The target is ribosomal RNA small subunit methyltransferase E from Verrucomicrobiota: MDRFFVSADTWSDGCVRLGAEESHHCLRVMRKRKGEPVEVFDGAGRRARGVIAGEHAGAVEVTIETVSLEEPDHPVIQLVVAVAKGKAMDLVVQKAVELGVNSIQPVLTERTVVRVEANDEERKEQKWQRVALEACKQCGQNFVPKVRPVAQWEEWIGNWRGGRRMGLLASPSADTMTLKEALARLPENPERIDWVIGPEGGFSDAEIESAAGAGLQRVSLGLLTLRVETAVLYGLSVLSYELR

The starting binder is a nanobody, numbered sequentially along its chain: EVQLVESGGGLVQPGGSLRLSCAASGFDVEDYRMYWVRQAPGKGLEWVSEILPGSDITKYPQSVRGRFTISRDNAKNTLYLQMNSLRPEDTAVYYCAKLNGTIEITGNSFDGFVRGQGTLVTVSS

Predicted structure:
């Protein structure tokens, strides 16, 4: 059953109207017709199933037959990731959605190769937010993860506070505990977890020290050097499998 | 353990105002779709407001639109309902509510929701 997004602020009972872009996708790309079953979701846990009632002025209308609500996955998992180049960042966002991440915090670090100027930040954030939405349509996720504004590492880590939030930072250093060992030390029912991944060149020593000072736990993913996208997927997969 | 504790109810005259509070523990209110529901004497539960996670989009049935405002304070982990221009028909026990798991909506059922003990609002001369 094909899935379409309808913003929560425009959602109405009984009959839902697709926005212009979704209507074009529905009619022109997917070639859906009146009477065909479709699913709609609001990105905040509401999903409805219904049938295409028709179109009015290019906007598809859906008659709602059933509605379901779900709560977000628990624990809340945030991916904190150094901004990666183009396609790699898109892959990271897409796959993080598929692995059930609740939010994504892009960061800029000393060794981040990608430079993001202030006037480009909003455009990149909107692009990644769109990648997340498209991933939700494809994989069946009803919560669209928030892609947060890009932050400088020093500012983000300086405001980071533990307690209800646990931080796990992937580090290739030889004496770090394994992710398995770190998970064995977590409270039985953790509330929030940040999975923190640096740039291709790794975090600087100063960045690692600031994370440790804030209370993040460094973890190893084994003896091999992993690409950024692999480290992201590995950690999110393990966190989802072990905690959810 | 999820707990919701409502407070702020009382006796108020028609046209008056009241603010209800809901102290939440065991989860962060900012991450969940949160509700206020009410039960008038001898009646079933009725939805009166909804706030979505993150964006703070709010929704209201026609019976209270323009008079009631849901809000939350994420730092205090507390949900609020500001009720203005109160009417005798608003007399009810008010509950805050959170979904527990995944449910299919069938009519006006709230069987899949966690709610507190409620706070009584009486609107009378």
């Amino acid at each position: 059953m094909d899935r379409f997004f309808v913003s929560a602020d425009t959602w109405s009972d009984g009959c839902v109207r697709l926005g212009a872009e979704e209507s074009h996708h529905c009619l022109r790309v997917m070639r859906k017709r009146k009477g065909e079953p479709v699913e709609v979701f609001d990105g905040a846990g509401r999903r409805a199933r219904g049938v295409i009632a028709g179109e009015h002025a290019g906007a598809v209308e859906v008659t709602i037959e059933t509605v379901s609500l779900e709560e977000p996955d628990h624990p809340v998992i945030q991916l904190v990731v150094a901004v990666a180049k183009g396609k790699a960042m898109d892959l990271v966002v897409q796959k993080a959605v598929e692995l059930g991440v609740n939010s994504i915090q892009p960061v800029l670090t000393e060794r981040t190769v990608v430079r993001v100027e202030a006037n480009d930040e909003e455009r990149k954030e909107q692009k990644w937010q769109r990648v997340a939405l498209e991933a939700c349509k494809q994989c069946g996720q009803n919560f669209v993860p928030k892609v947060r504004p890009v932050a400088q590492w020093e500012e983000w880590i300086g405001n980071w506070r533990g307690g209800r939030r646990m931080g796990l930072l992937a580090s290739p250093s030889a004496d770090t505990m394994t992710l398995k060992e770190a998970l064995a030390r977590l409270p039985e029912n953790p509330e929030r977890i940040d999975w923190v991944i640096g740039p291709e060149g790794g975090f600087s020593d100063a960045e690692i020290e600031s994370a440790a000072g804030a209370g993040l736990q460094r973890v190893s993913l084994g003896l091999l050097t992993l690409r950024v996208e692999t480290a992201v997927l590995y950690g999110l997969s393990v966190l989802s499998y072990e905690l959810r | 353990e999820v707990q919701l504790v409502e407070s702020g109810g009382g006796l108020v005259q028609p046209g008056g105002s009241l603010r209800l509070s809901c102290a939440a523990s065991g989860f962060d209110v900012e991450d969940y779709r949160m509700y206020w529901v009410r039960q008038a004497p001898g009646k079933g539960l009725e939805w009166v407001s909804e706030i979505l996670p993150g964006s703070d989009i709010t929704k209201y049935p026609q019976s209270v639109r323009g008079r009631f405002t849901i809000s939350r304070d994420n730092a205090k982990n507390t949900l609020y309902l500001q009720m203005n221009s109160l009417r005798p028909e608003d007399t009810a026990v008010y509950y805050c509510a959170k979904l527990n798991g995944t449910i299919e909506i069938t009519g006006n059922s709230f069987d899949g929701f966690v709610r507190g003990q409620g706070t009584l609002v009486t609107v009378s001369s």

The site combines an exposed strand with several charged patches. The nanobody's CDR3 pairs backbone to backbone with target Val67 and Leu69 and also contacts Glu70 and Glu71. CDR2 covers target Ala8, Asp9 and Ala44, while acidic residues in CDR1 face target Arg164 and Arg192.

All structures and outcomes here come from computational prediction and scoring of the interface, and none is confirmed by experiment. Each mutant is compared with the baseline, the best design so far.

## Position 53

The first mutant has tryptophan in place of Pro53, a CDR2 residue that rests on target Ala44. The mutation is predicted to be harmful, so proline stays. Tryptophan keeps Ala44 and reaches target Asn102, Phe143 and Val144, but binder Arg33 leaves target Leu69, and binder Lys59 loses its hydrogen bond to target Asp9. Accommodating the large ring may shift the surrounding interface.

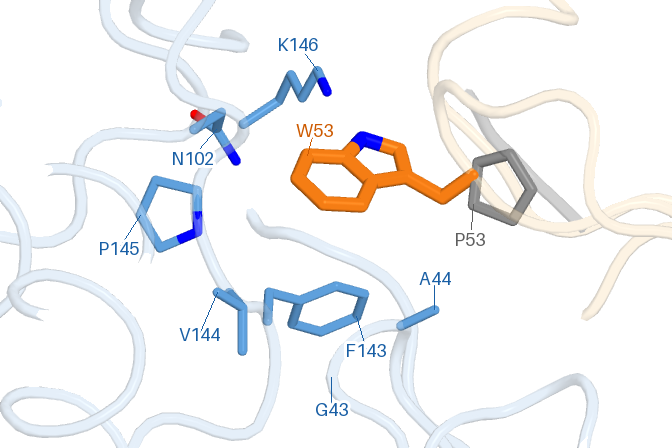
Tryptophan (orange) in place of Pro53 (gray), with target residues in blue, including Ala44, Asn102 and Phe143. These views use one predicted model apiece and draw its polar contacts as dashes; the text counts only contacts that most of the models share.

## Positions 28 and 102

This mutant combines glutamate in place of Asp28, which forms salt bridges with target Arg164 and Arg192, and isoleucine in place of Thr102, which lies against target Glu70. The pair is predicted to be harmless but brings no gain, and the baseline stands. Glu28 loses both bridges, while Ile102 keeps the Glu70 contact. Those bridges may contribute little, as is common for charges exposed to water.

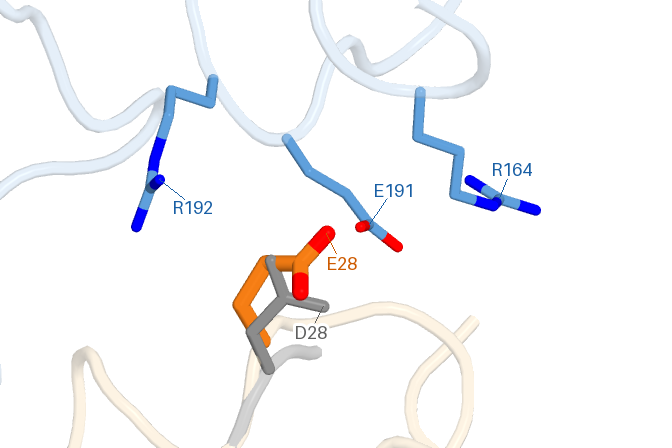
Glutamate in place of Asp28, with target Arg164, Glu191 and Arg192.

## Position 105

Next comes methionine in place of Ile105, which pairs with the backbone of target Val67 and nestles against Val67 and Leu69. The mutant is level by the score and is not kept. Methionine makes the same contacts, suggesting that this spot accepts hydrophobic side chains of different shapes.

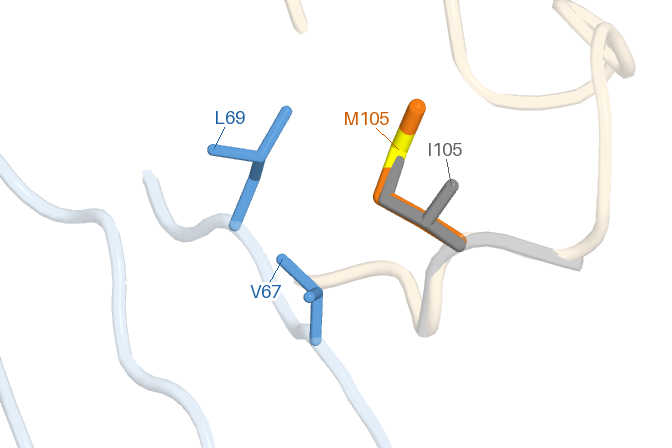
Methionine in place of Ile105, beside target Val67 and Leu69.

## Position 102

Arginine in place of Thr102 changes the side chain resting on target Glu70. Predicted binding is about the same, and threonine remains. Arginine forms a salt bridge with Glu70 but also approaches the positive target Arg47, so attraction and repulsion may cancel.

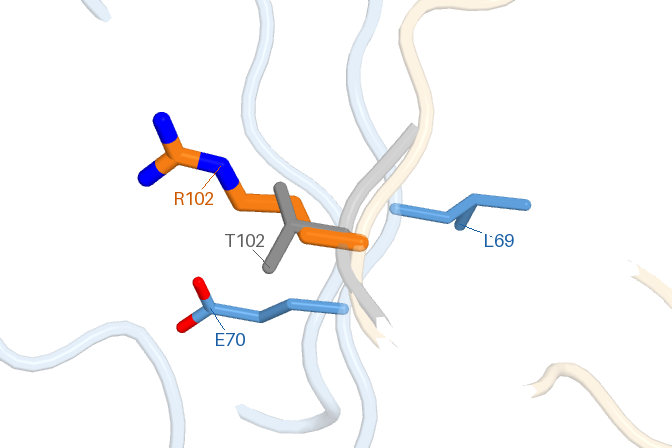
Arginine in place of Thr102, beside target Leu69 and Glu70.

## Positions 27 and 53

Here the binder has leucine in place of Phe27, which has no consistent target contact, and arginine in place of Pro53, which sits on target Ala44. The result is a far poorer predicted binder and is discarded. Leu27 only grazes target Glu191, while Arg53 gives up Ala44 and merely brushes target Asn102, Phe143 and Val144. Losing proline's compact fit is a plausible cause, although the mutation at 27 may share the blame.

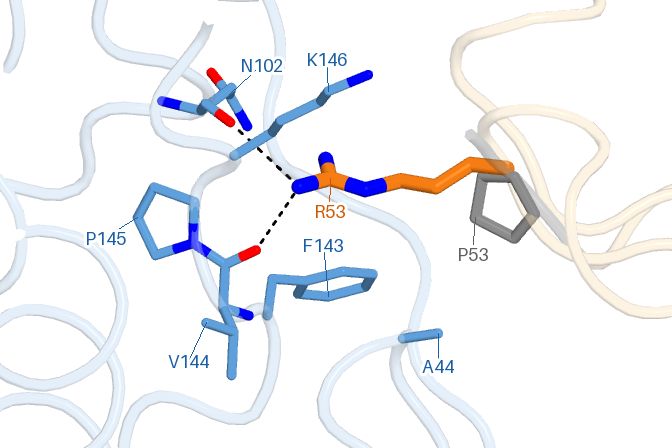
Arginine in place of Pro53, with target Ala44, Asn102, Phe143 and Val144.

## Position 100

Glutamine in place of Asn100 lengthens a CDR3 residue that makes only glancing contact with target Glu71. The mutation is predicted to be neutral, leaving the baseline unchanged. Glutamine is just as loosely engaged, which probably explains the indifference.

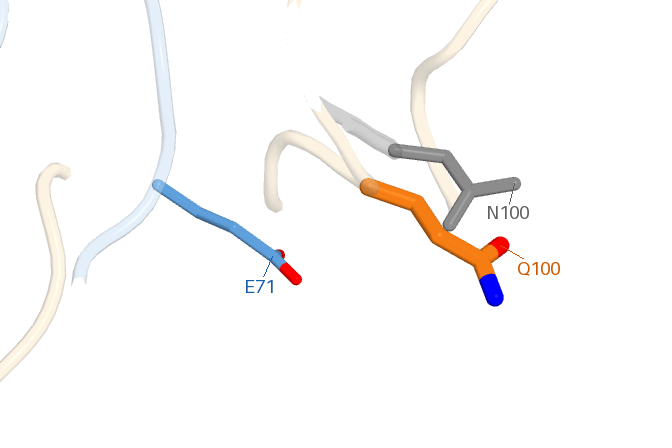
Glutamine in place of Asn100, near target Glu71.

## Position 102

With glutamate in place of Thr102, the residue lying against target Glu70 becomes acidic. This mutant ties with the baseline by the score and is set aside. It mirrors the arginine mutant, forming a salt bridge with target Arg47 while approaching the like charge of Glu70. Either charge seems to meet both a partner and an opponent here.

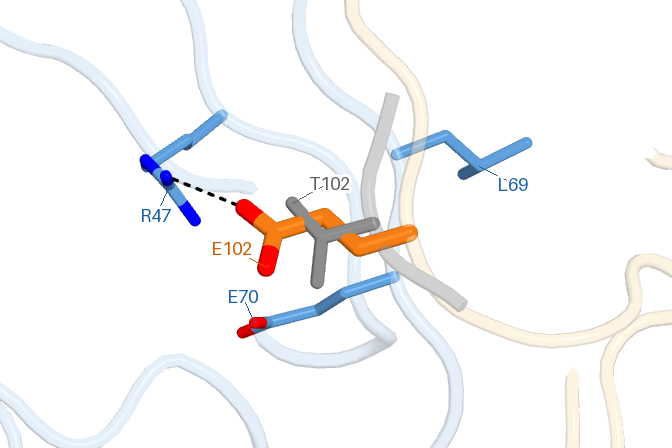
Glutamate in place of Thr102, with target Arg47, Leu69 and Glu70.

## Positions 101 and 102

The mutations are tyrosine in place of Gly101, whose backbone hydrogen-bonds to target Glu71, and valine in place of Thr102, which contacts target Glu70. This is expected to be a much weaker binder, and neither is kept. Val102 still meets Glu70, but Tyr101 loses the hydrogen bond and scarcely reaches target Leu69. Since position 102 has tolerated other replacements, suspicion falls on the loss of glycine, which may permit a close backbone approach. The pair does not isolate that effect.

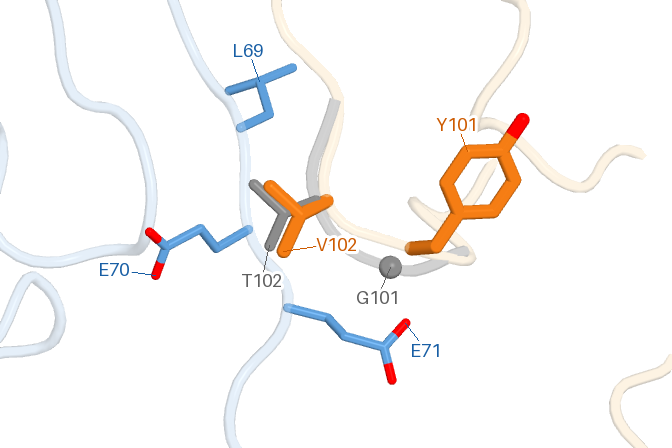
Tyrosine in place of Gly101 and valine in place of Thr102, with target Leu69, Glu70 and Glu71.

## Positions 102 and 105

This mutant carries asparagine in place of Thr102, which contacts target Glu70, and valine in place of Ile105, which covers target Val67 and Leu69. It is a better predicted binder and becomes the baseline, with both mutations carried forward.

Binder Asn102 keeps Glu70 and adds a hydrogen bond to the backbone of target Glu71, while Val105 preserves the old contacts. Binder Ile103 now rests on Leu69 as binder Arg33 leaves it. CDR3 may fit the strand more closely, though neither mutation can take sole credit.

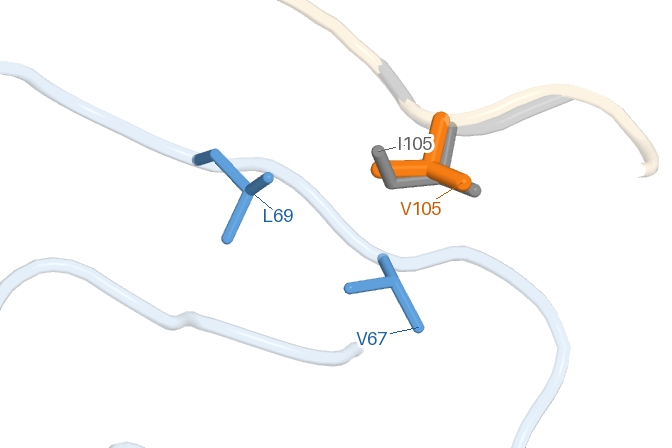
Valine in place of Ile105, beside target Val67 and Leu69.

## Position 102

Isoleucine in place of binder Asn102 alters the residue that touches target Glu70 and bonds to the Glu71 backbone. The mutant is inferior by the score, so asparagine stays. Isoleucine retains the Glu70 contact but lacks the hydrogen bond, and binder Ile103 loses its packing against target Leu69. In this baseline, a polar side chain probably suits the charged surroundings better than a branched hydrocarbon.

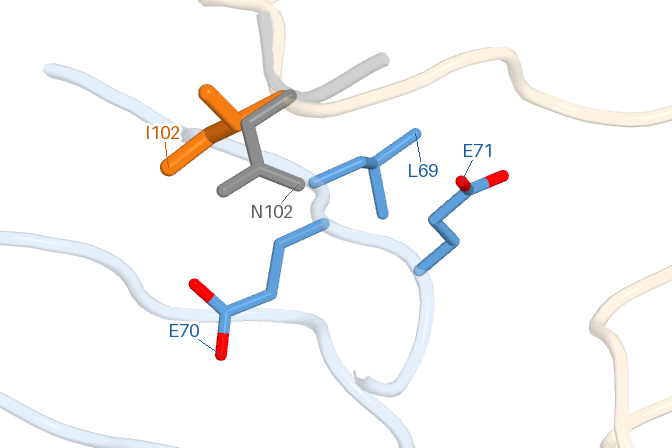
Isoleucine in place of binder Asn102, with target Leu69, Glu70 and Glu71.

## Position 28

Glutamate in place of Asp28 now appears alone. In the current baseline, the aspartate has no salt bridge and lies near the like charge of target Glu191. Expected binding is essentially unchanged, and aspartate is retained. The longer side chain bridges to target Arg164 but remains near Glu191, which may limit any benefit.

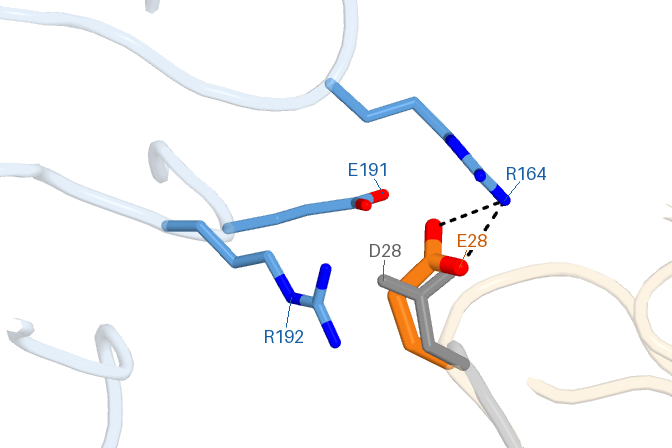
Glutamate in place of Asp28, near target Arg164, Glu191 and Arg192.

## Position 27

The next mutation is histidine in place of Phe27, which now lightly brushes target Arg164 and Glu191. It is predicted to be neither helpful nor harmful and is not adopted. Histidine only skims Arg164, so this side chain appears peripheral to the interface.

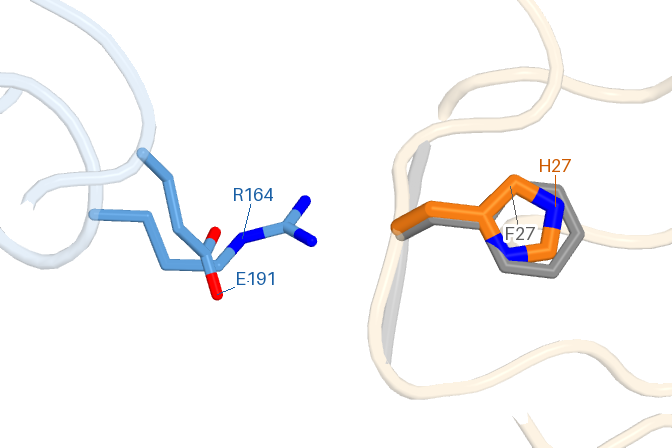
Histidine in place of Phe27, near target Arg164 and Glu191.

## Position 31

Tyrosine in place of Asp31 changes a CDR1 residue that touches target Val76 and forms a salt bridge with target Arg192. The mutation is predicted to be helpful and joins the baseline.

Tyrosine lies against target Val76, Asn102, Ser103 and Arg192, and hydrogen-bonds to target Ser103, Arg148 and Arg192. The backbone of binder Gly26 also gains a bond to target Glu191. A broad ring with a polar tip can supply packing and hydrogen bonding together, which likely outweighs the lost salt bridge.

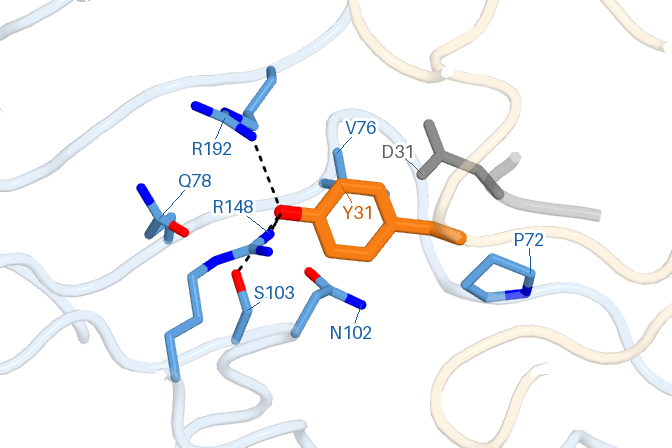
Tyrosine in place of Asp31, with target Val76, Asn102, Ser103, Arg148 and Arg192.

## Position 99

Valine in place of Leu99 shortens a CDR3 side chain spanning target Leu69, Glu70 and Glu71. By the score the two designs are comparable, and leucine stays. Valine loses Glu70, and binder Tyr31 loses target Arg192, but binder Gly101 gains backbone pairing with Glu71. These shifts may offset one another.

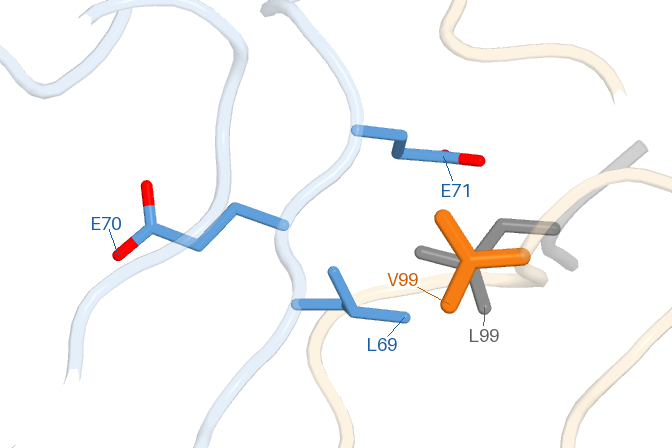
Valine in place of Leu99, with target Leu69, Glu70 and Glu71.

## Positions 28 and 102

This mutant has glutamate in place of Asp28, currently bridged to target Arg192, and arginine in place of binder Asn102, which contacts target Glu70 and the Glu71 backbone. It is expected to bind about as well as the baseline and is not carried forward.

Glu28 bridges to target Arg165 as well as Arg192. Arg102 keeps Glu70, loses the hydrogen bond and approaches target Arg47. Gains at one position may balance losses at the other, or a polar residue at 102 may suffice without that bond.

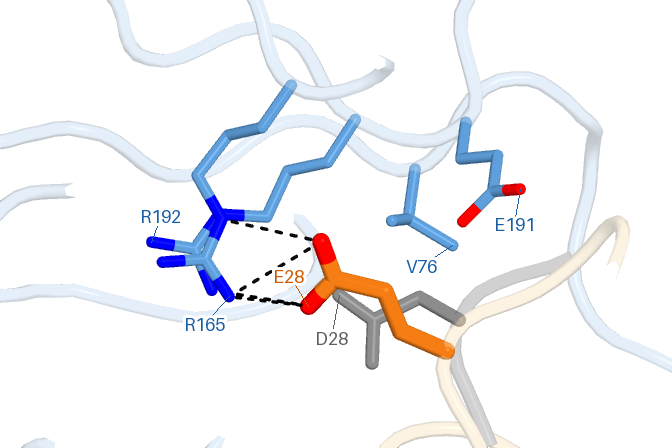
Glutamate in place of Asp28, with target Arg165, Glu191 and Arg192.

## The resulting design

The best design has tyrosine in place of Asp31, asparagine in place of Thr102 and valine in place of Ile105. It is a far better predicted binder than the start, and its interface is modelled with confidence.

Its sequence is: EVQLVESGGGLVQPGGSLRLSCAASGFDVEYYRMYWVRQAPGKGLEWVSEILPGSDITKYPQSVRGRFTISRDNAKNTLYLQMNSLRPEDTAVYYCAKLNGNIEVTGNSFDGFVRGQGTLVTVSS

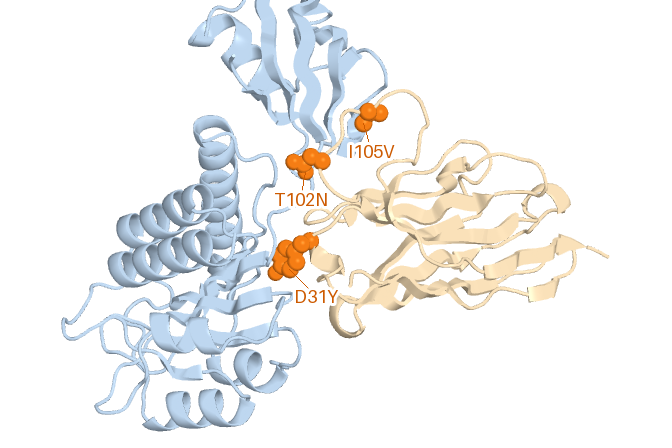
The whole final complex, with the target pale blue, the binder pale orange and side chains that differ from the start as orange spheres.

## What the predictions favor

The predictions favor a CDR3 that follows the target strand closely, with binder Ile103 and Val105 pairing with the backbones of target Leu69 and Val67. Position 105 accepts several hydrophobic side chains. The preferred design combines valine there with glycine at 101 and a neutral hydrogen-bonding residue at 102, the latter two engaging target Glu71.

In CDR1, position 31 favors tyrosine, whose ring and hydroxyl suit the mixed surface around target Val76, Ser103 and Arg148. In CDR2, compact Pro53 suits target Ala44. Salt bridges from binder Glu30, Arg33 and Lys98 to target Arg192, Asp42 and Glu71, respectively, appear in both the starting and final models, although no mutant tests them.

Little is predicted to come from lengthening residues 28 or 100, or from placing a charge at 102 between opposing target charges. The predictions argue against bulky replacements for Pro53, against isoleucine in place of binder Asn102, and probably against a large side chain in place of Gly101.